Interviewer: The target is an HTH LytTR-type domain-containing protein from Capnocytophaga: MYVEAILNPNYVLMTQEGTYLVEYLIGEVVFTTSISRAMIFTDLHVAHRFKTLLYERFRIKVSVNTYIY

The starting nanobody, numbered sequentially, is: QVQLVESGGGLVQTGDSLRLSCAASGRTFSVYAVGWFRQAPGKERELVAAISSTGRRTYYADFAKGRFTISRDNAKNMLYLRMSSLKPEDTAVYYCAADLFRGGNSPEADADYWGQGTQVTVSS

Modelled complex:
Amino acid sequence: MYVEAILNPNYVLMTQEGTYLVEYLIGEVVFTTSISRAMIFTDLHVAHRFKTLLYERFRIKVSVNTYIY
Amino acid sequence: QVQLVESGGGLVQTGDSLRLSCAASGRTFSVYAVGWFRQAPGKERELVAAISSTGRRTYYADFAKGRFTISRDNAKNMLYLRMSSLKPEDTAVYYCAADLFRGGNSPEADADYWGQGTQVTVSS
Repeated sequence: MYVEAILNPNYVLMTQEGTYLVEYLIGEVVFTTSISRAMIFTDLHVAHRFKTLLYERFRIKVSVNTYIY
Repeated sequence: QVQLVESGGGLVQTGDSLRLSCAASGRTFSVYAVGWFRQAPGKERELVAAISSTGRRTYYADFAKGRFTISRDNAKNMLYLRMSSLKPEDTAVYYCAADLFRGGNSPEADADYWGQGTQVTVSS
């Protein structure tokens, strides 16, 4: 017996200023006000890991927000 | 998490070109900054090139600039390194690495996931 298809939400990382994580590369992070350009996480655990890394490495605080297309 | 498998290494002559490939597993490859490191016998592992999750930003070590090109294909979960004008000093084991962040207090790049490496040997 298989469970019925379940809605699997996506997530974005958002700053208090309403910007979203777009990408990063070795000490550089990019944020945008446009949610359409935001990095999309399909795994909540990975999203929280990135949240932790952003604070530890860059002192940037973000929240993990549900994103529905 | 993510598993990485390099391929494409081999024995080549000075001046040759070679393309390395890295196959990644998992649905999260597209969120990671990824890159290539190399390690020659008796030397410390060093960053060769890195590329952002979208592919729009790249980094190259000085020895790689103008000779190596990093690229990625998120639809296929692939990372590539095209090496041209190869020299004997490029001889090393080349590693694919994912989740590149600067580690701790060090300015050196680090990564959480590593492949097993592929040998590149460049003869005179």

Designer: All structures and binding effects here are computed predictions, not measurements.

Interviewer: In the first trial, would you estimate that the nanobody mutations Ser52Asn and Gly104Thr strengthen, weaken or preserve binding?

Designer: They weaken it greatly, by this estimate. Ser52 hydrogen-bonds to target Glu23, while Gly104 grazes target Arg57. The variant has no reliable pose, so either larger side chain could be responsible.

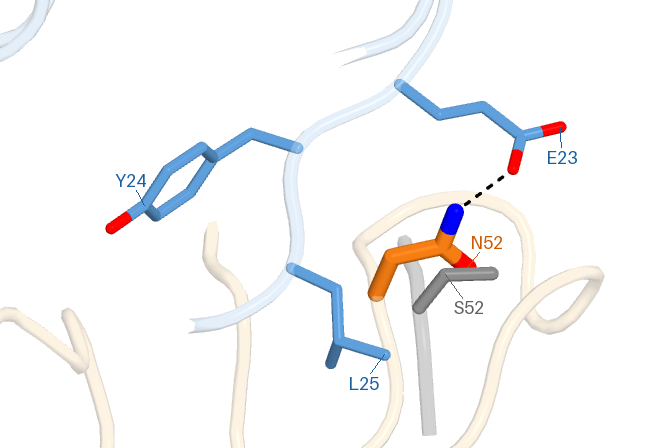
Ser52Asn beside target Glu23, Tyr24 and Leu25, with the old side chain gray, the new one orange and target residues blue. In every panel, a dashed line is a polar contact in that particular model; the text goes by what most predictions agree on, which may be fewer bonds.

Interviewer: Does the Thr54Ser, Leu100Gly variant retain less affinity than the current lead, our starting design?

Designer: No, predicted affinity is about the same. Serine keeps the hydroxyl that bonds to target Glu23, though it loses threonine's packing. Leu100 only brushes the target, so removing its side chain may cost little. The current lead stays.

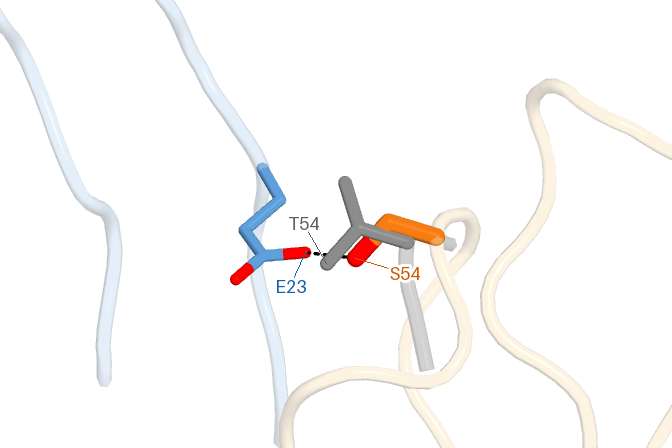
Thr54Ser beside target Glu23.

Interviewer: I'm considering ordering Arg56Glu with Asp110Glu. Does it bind better or worse?

Designer: Better; predicted binding improves, making this the current lead. In CDR2, position 56 gives up a salt bridge to target Glu23 and now places like charge beside it, but escapes the repulsion of target Arg37. In CDR3, the longer Glu110 reaches target Arg57 for a new salt bridge. Either mutation could drive the gain.

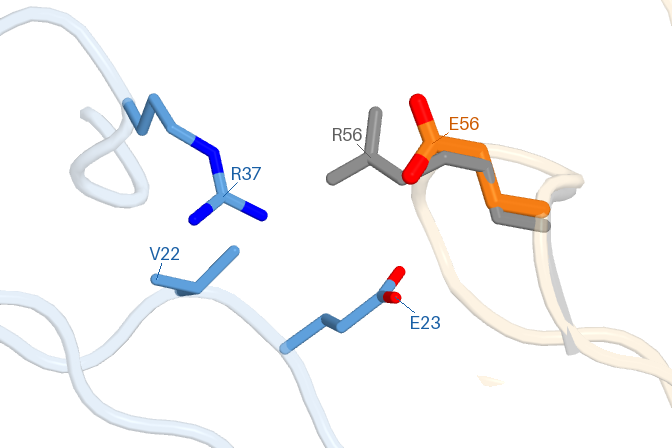
Arg56Glu beside target Val22, Glu23 and Arg37.

Interviewer: Is Ser53Arg with Arg102Pro worse at binding than the current lead?

Designer: Yes, it is predicted to be worse. Arg53 hydrogen-bonds to the target backbone at Val22 and Arg37, far more engagement than serine offers. Pro102 packs against target Tyr24 and Leu53, replacing contacts with target Ile26 and Arg57. However, the pose shifts and CDR1 loses its packing on target Met39 and Phe50, which may outweigh the additions.

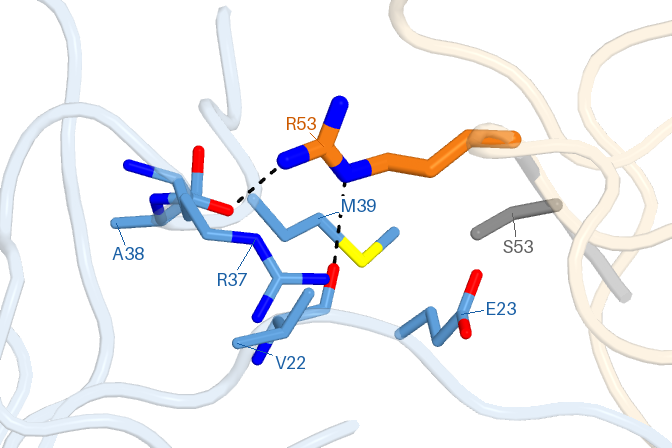
Ser53Arg among target Val22, Glu23, Arg37, Ala38 and Met39.

Interviewer: Is Arg27Asn with Tyr59Met neutral for binding?

Designer: No, it's detrimental in the prediction. Asn27 swaps packing on target Thr42 for a hydrogen bond, and Met59 touches target Leu25 as well as Ile26. Binder Arg57 loses a salt bridge to target Glu23, a possible reason for the drop.

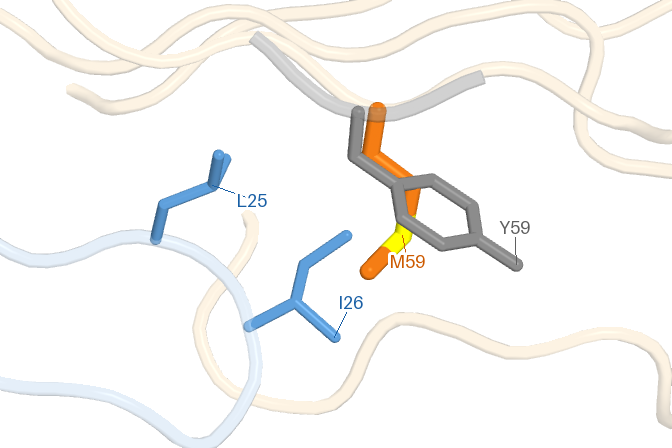
Tyr59Met beside target Leu25 and Ile26.

Interviewer: What is your estimate for Phe101Leu with Arg102Pro?

Designer: They strengthen predicted binding, and both enter the current lead. The smaller Leu101 keeps contact with target Leu53 but leaves target Tyr24 and Phe58. Pro102 packs against all three and keeps the backbone hydrogen bond to target Arg57. Binder Gly103 gains a backbone bond to target Ile26, although two bonds to target Tyr24 disappear. Leucine may make room for proline in this hydrophobic patch.

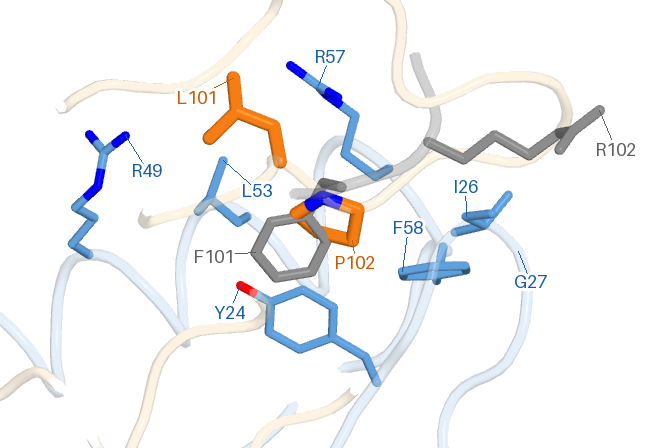
Arg102Pro and Phe101Leu among target Tyr24, Ile26, Gly27, Arg49, Leu53, Arg57 and Phe58.

Interviewer: Does the Tyr32Leu, Glu56Asp variant retain less affinity?

Designer: Yes, far less is predicted, and no dependable pose emerges. In the current lead, Tyr32 rests on target Phe50 and Glu56 pairs with target Arg37. Losing the ring or shortening the acid could undermine those contacts.

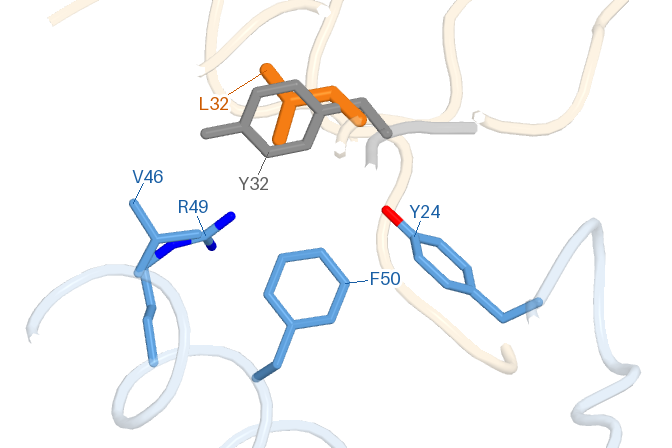
Tyr32Leu near target Tyr24, Val46, Arg49 and Phe50.

Interviewer: Would an order combining Arg27Tyr, Ala33Met and Pro102Tyr bind better or worse?

Designer: Much worse; predicted binding drops, with no convincing pose. Arg27 hardly contacts the target, but Ala33 and Pro102 both sit against target Tyr24. Bulkier replacements might crowd that ring.

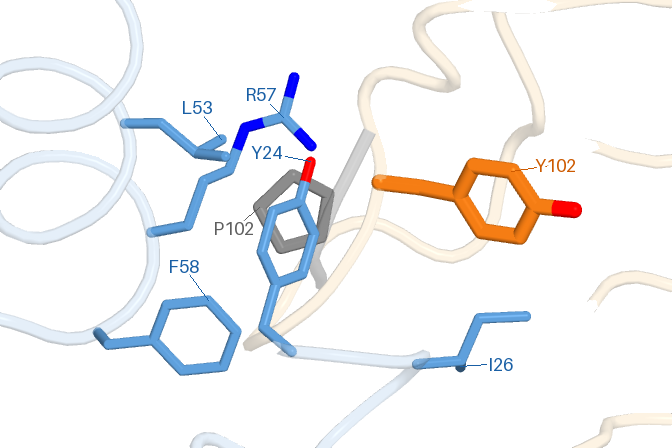
Pro102Tyr near target Tyr24, Ile26, Leu53, Arg57 and Phe58.

Interviewer: Is Leu101Ile with Asp112Tyr worse than the current lead?

Designer: Yes, the prediction is worse. Leucine packs on target Leu53 and Arg57, whereas isoleucine, branching closer to the backbone, only skims target Leu53. Uncharged Tyr112 cannot keep aspartate's salt bridge to target Arg49. Both losses plausibly matter.

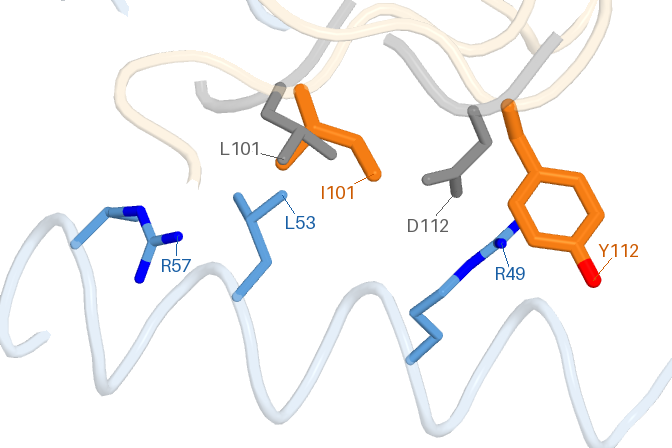
Leu101Ile and Asp112Tyr near target Arg49, Leu53 and Arg57.

Interviewer: Are Tyr32Phe, Ser53Arg and Asp99Glu neutral together?

Designer: No, they're predicted to be beneficial, and this becomes the current lead. Without the hydroxyl, Phe32 extends its packing from target Phe50 to Met39, Phe41 and Val46, a nonpolar setting that suits a plain ring. Arg53 again bonds to the target backbone at Val22 and Arg37. Glu99 loses the salt bridge to target Arg49, so it may simply be tolerated. Ser53Arg has now appeared in both a loss and a gain, suggesting that its company matters.

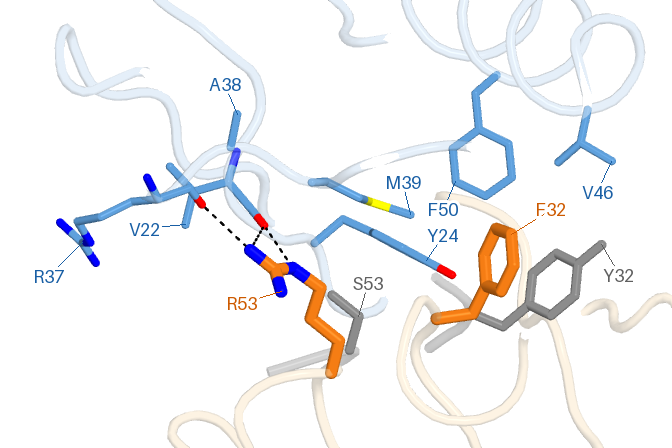
Tyr32Phe and Ser53Arg among target Val22, Tyr24, Arg37, Ala38, Met39, Val46 and Phe50.

Interviewer: Do Arg53Gly, Arg57Leu and Leu100Arg strengthen, weaken or preserve binding?

Designer: They weaken it sharply, by this estimate, leaving the pose uncertain. Glycine cannot replace Arg53's side-chain hydrogen bonds, and leucine cannot replace binder Arg57's salt bridges to target Glu23 and Glu28. Leu100 bonds to target Tyr24 through backbone, so that mutation's role is less clear.

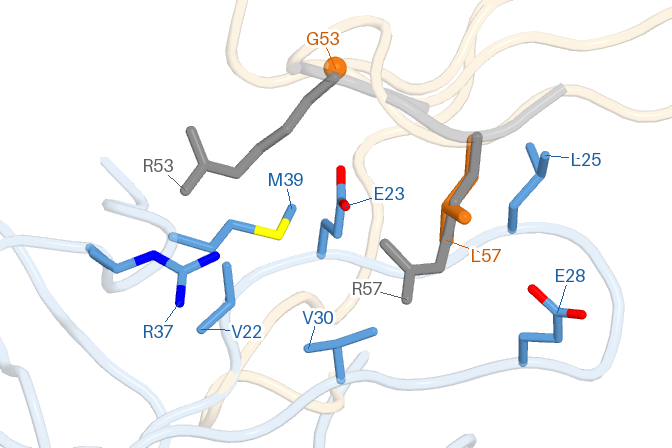
Arg57Leu and Arg53Gly, overlaid on the earlier design's pose, near target Val22, Glu23, Leu25, Glu28, Val30, Arg37 and Met39.

Interviewer: Does Pro102Leu with Gly103Tyr retain less affinity?

Designer: Yes, it is expected to retain less. Leu102 keeps proline's contacts and adds target Val29 and Leu54. Tyr103 packs on target Ile26, and its backbone bond moves to target Gly27. The extra contacts don't explain the decline, though binder Glu110 does lose its salt bridge to target Arg57.

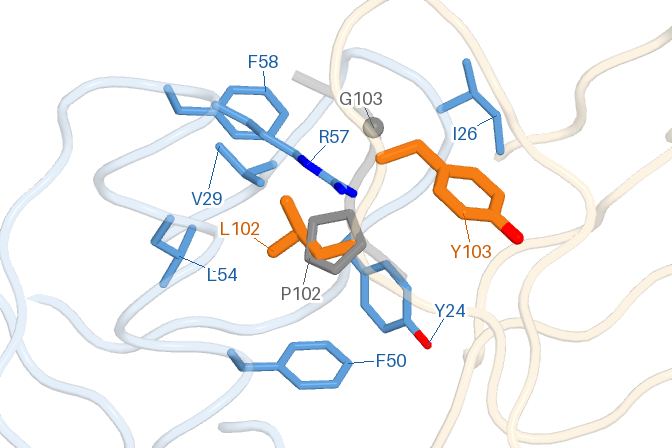
Pro102Leu and Gly103Tyr among target Tyr24, Ile26, Val29, Phe50, Leu54, Arg57 and Phe58.

Interviewer: If I order Arg53Asp with Arg57Lys, should it bind better or worse?

Designer: Far worse in the prediction, with no trustworthy pose. Aspartate cannot donate Arg53's hydrogen bonds and would put negative charge near target Glu23. Lysine stays positive but may not span target Glu23 and Glu28 as arginine does.

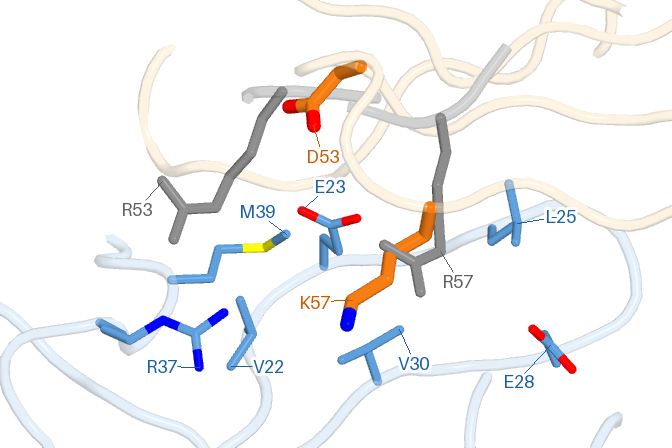
Arg57Lys and Arg53Asp near target Val22, Glu23, Leu25, Glu28, Val30, Arg37 and Met39.

Interviewer: Is the Glu56Lys, Pro102Tyr, Gly104Asp variant worse at binding?

Designer: Yes, much worse as modelled. Lys56 removes a like-charge pairing with target Glu23, and Asp104 gains a salt bridge to target Arg57. But Tyr102 lacks proline's packing on target Tyr24, Phe50 and Phe58, while binder Phe32 loses target Phe41, Val46 and Phe50. Better charge matching apparently cannot repay that lost hydrophobic contact.

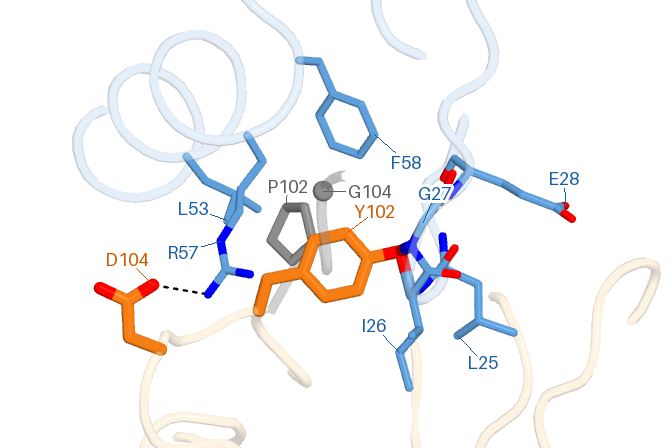
Pro102Tyr and Gly104Asp among target Leu25, Ile26, Gly27, Glu28, Leu53, Arg57 and Phe58.

Interviewer: Is Arg53Leu with Pro102Met a neutral change?

Designer: No, it's predicted to be severely detrimental, and no pose is well supported. Leucine lacks Arg53's hydrogen-bond donors, and flexible methionine may not reproduce proline's compact fit. Their effects can't be separated.

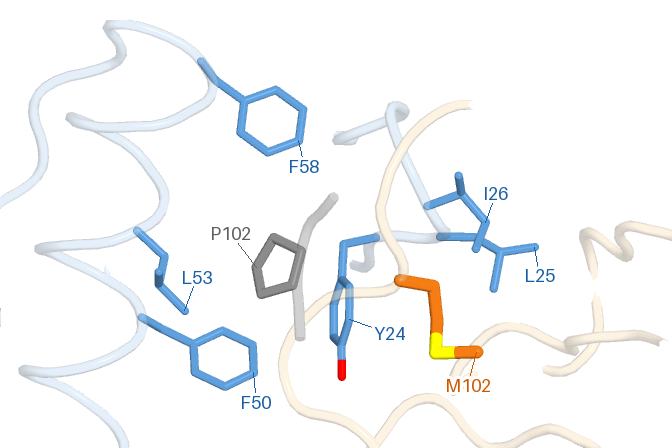
Pro102Met, overlaid on the earlier design's pose, near target Tyr24, Leu25, Ile26, Phe50, Leu53 and Phe58.

Interviewer: What is your estimate for Thr54Arg, Tyr59Arg and Leu100Ile?

Designer: They weaken predicted binding. Arg54 forfeits threonine's hydrogen bond to target Glu23 and brings positive charge near target Arg37. Target Glu23 also switches its salt bridge from binder Arg57 to Arg53. Positions 59 and 100 keep their contacts, so suspicion falls mainly on position 54.

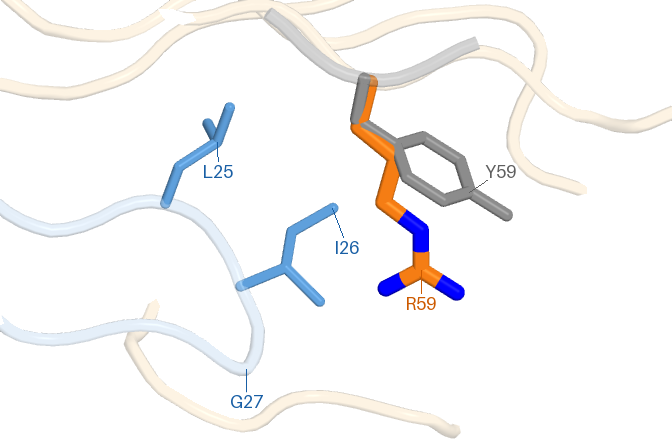
Tyr59Arg beside target Leu25, Ile26 and Gly27.

Interviewer: Which design is best overall?

Designer: The one carrying Tyr32Phe, Ser53Arg, Arg56Glu, Asp99Glu, Phe101Leu, Arg102Pro and Asp110Glu. It is predicted to bind far better than the start, with moderate confidence in its interface.

Its sequence is: QVQLVESGGGLVQTGDSLRLSCAASGRTFSVFAVGWFRQAPGKERELVAAISRTGERTYYADFAKGRFTISRDNAKNMLYLRMSSLKPEDTAVYYCAAELLPGGNSPEAEADYWGQGTQVTVSS

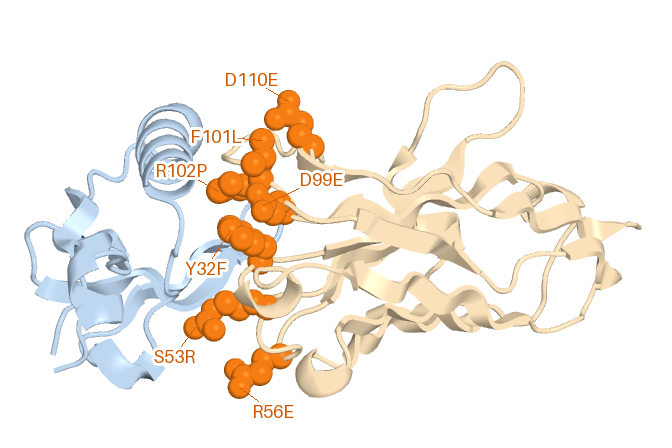
The final complex, with the target pale blue, the binder pale orange and side chains that differ from the start as orange spheres.

Interviewer: What does this target want from a binder?

Designer: The predictions favor nonpolar packing bordered by well-placed polar groups, though mutations always came in combination, so individual preferences are inferences. On the binder, Phe32 covers target Met39, Phe41, Val46 and Phe50. Small Ala33 sits against target Tyr24, and compact Pro102, beside Leu101, fits among target Tyr24, Phe50, Leu53 and Phe58.

In CDR2, they favor small hydroxyl side chains at 52 and 54 for target Glu23, arginine at 53 for the target backbone, and arginine at 57 for target Glu23 and Glu28. In CDR3, acids at 110 and 112 meet target Arg57 and Arg49.

They argue against extra bulk at binder positions 33, 102 and 103, losing the ring at 32, replacing the arginines at 53 and 57, and positive charge at 54 or 56, near target Arg37.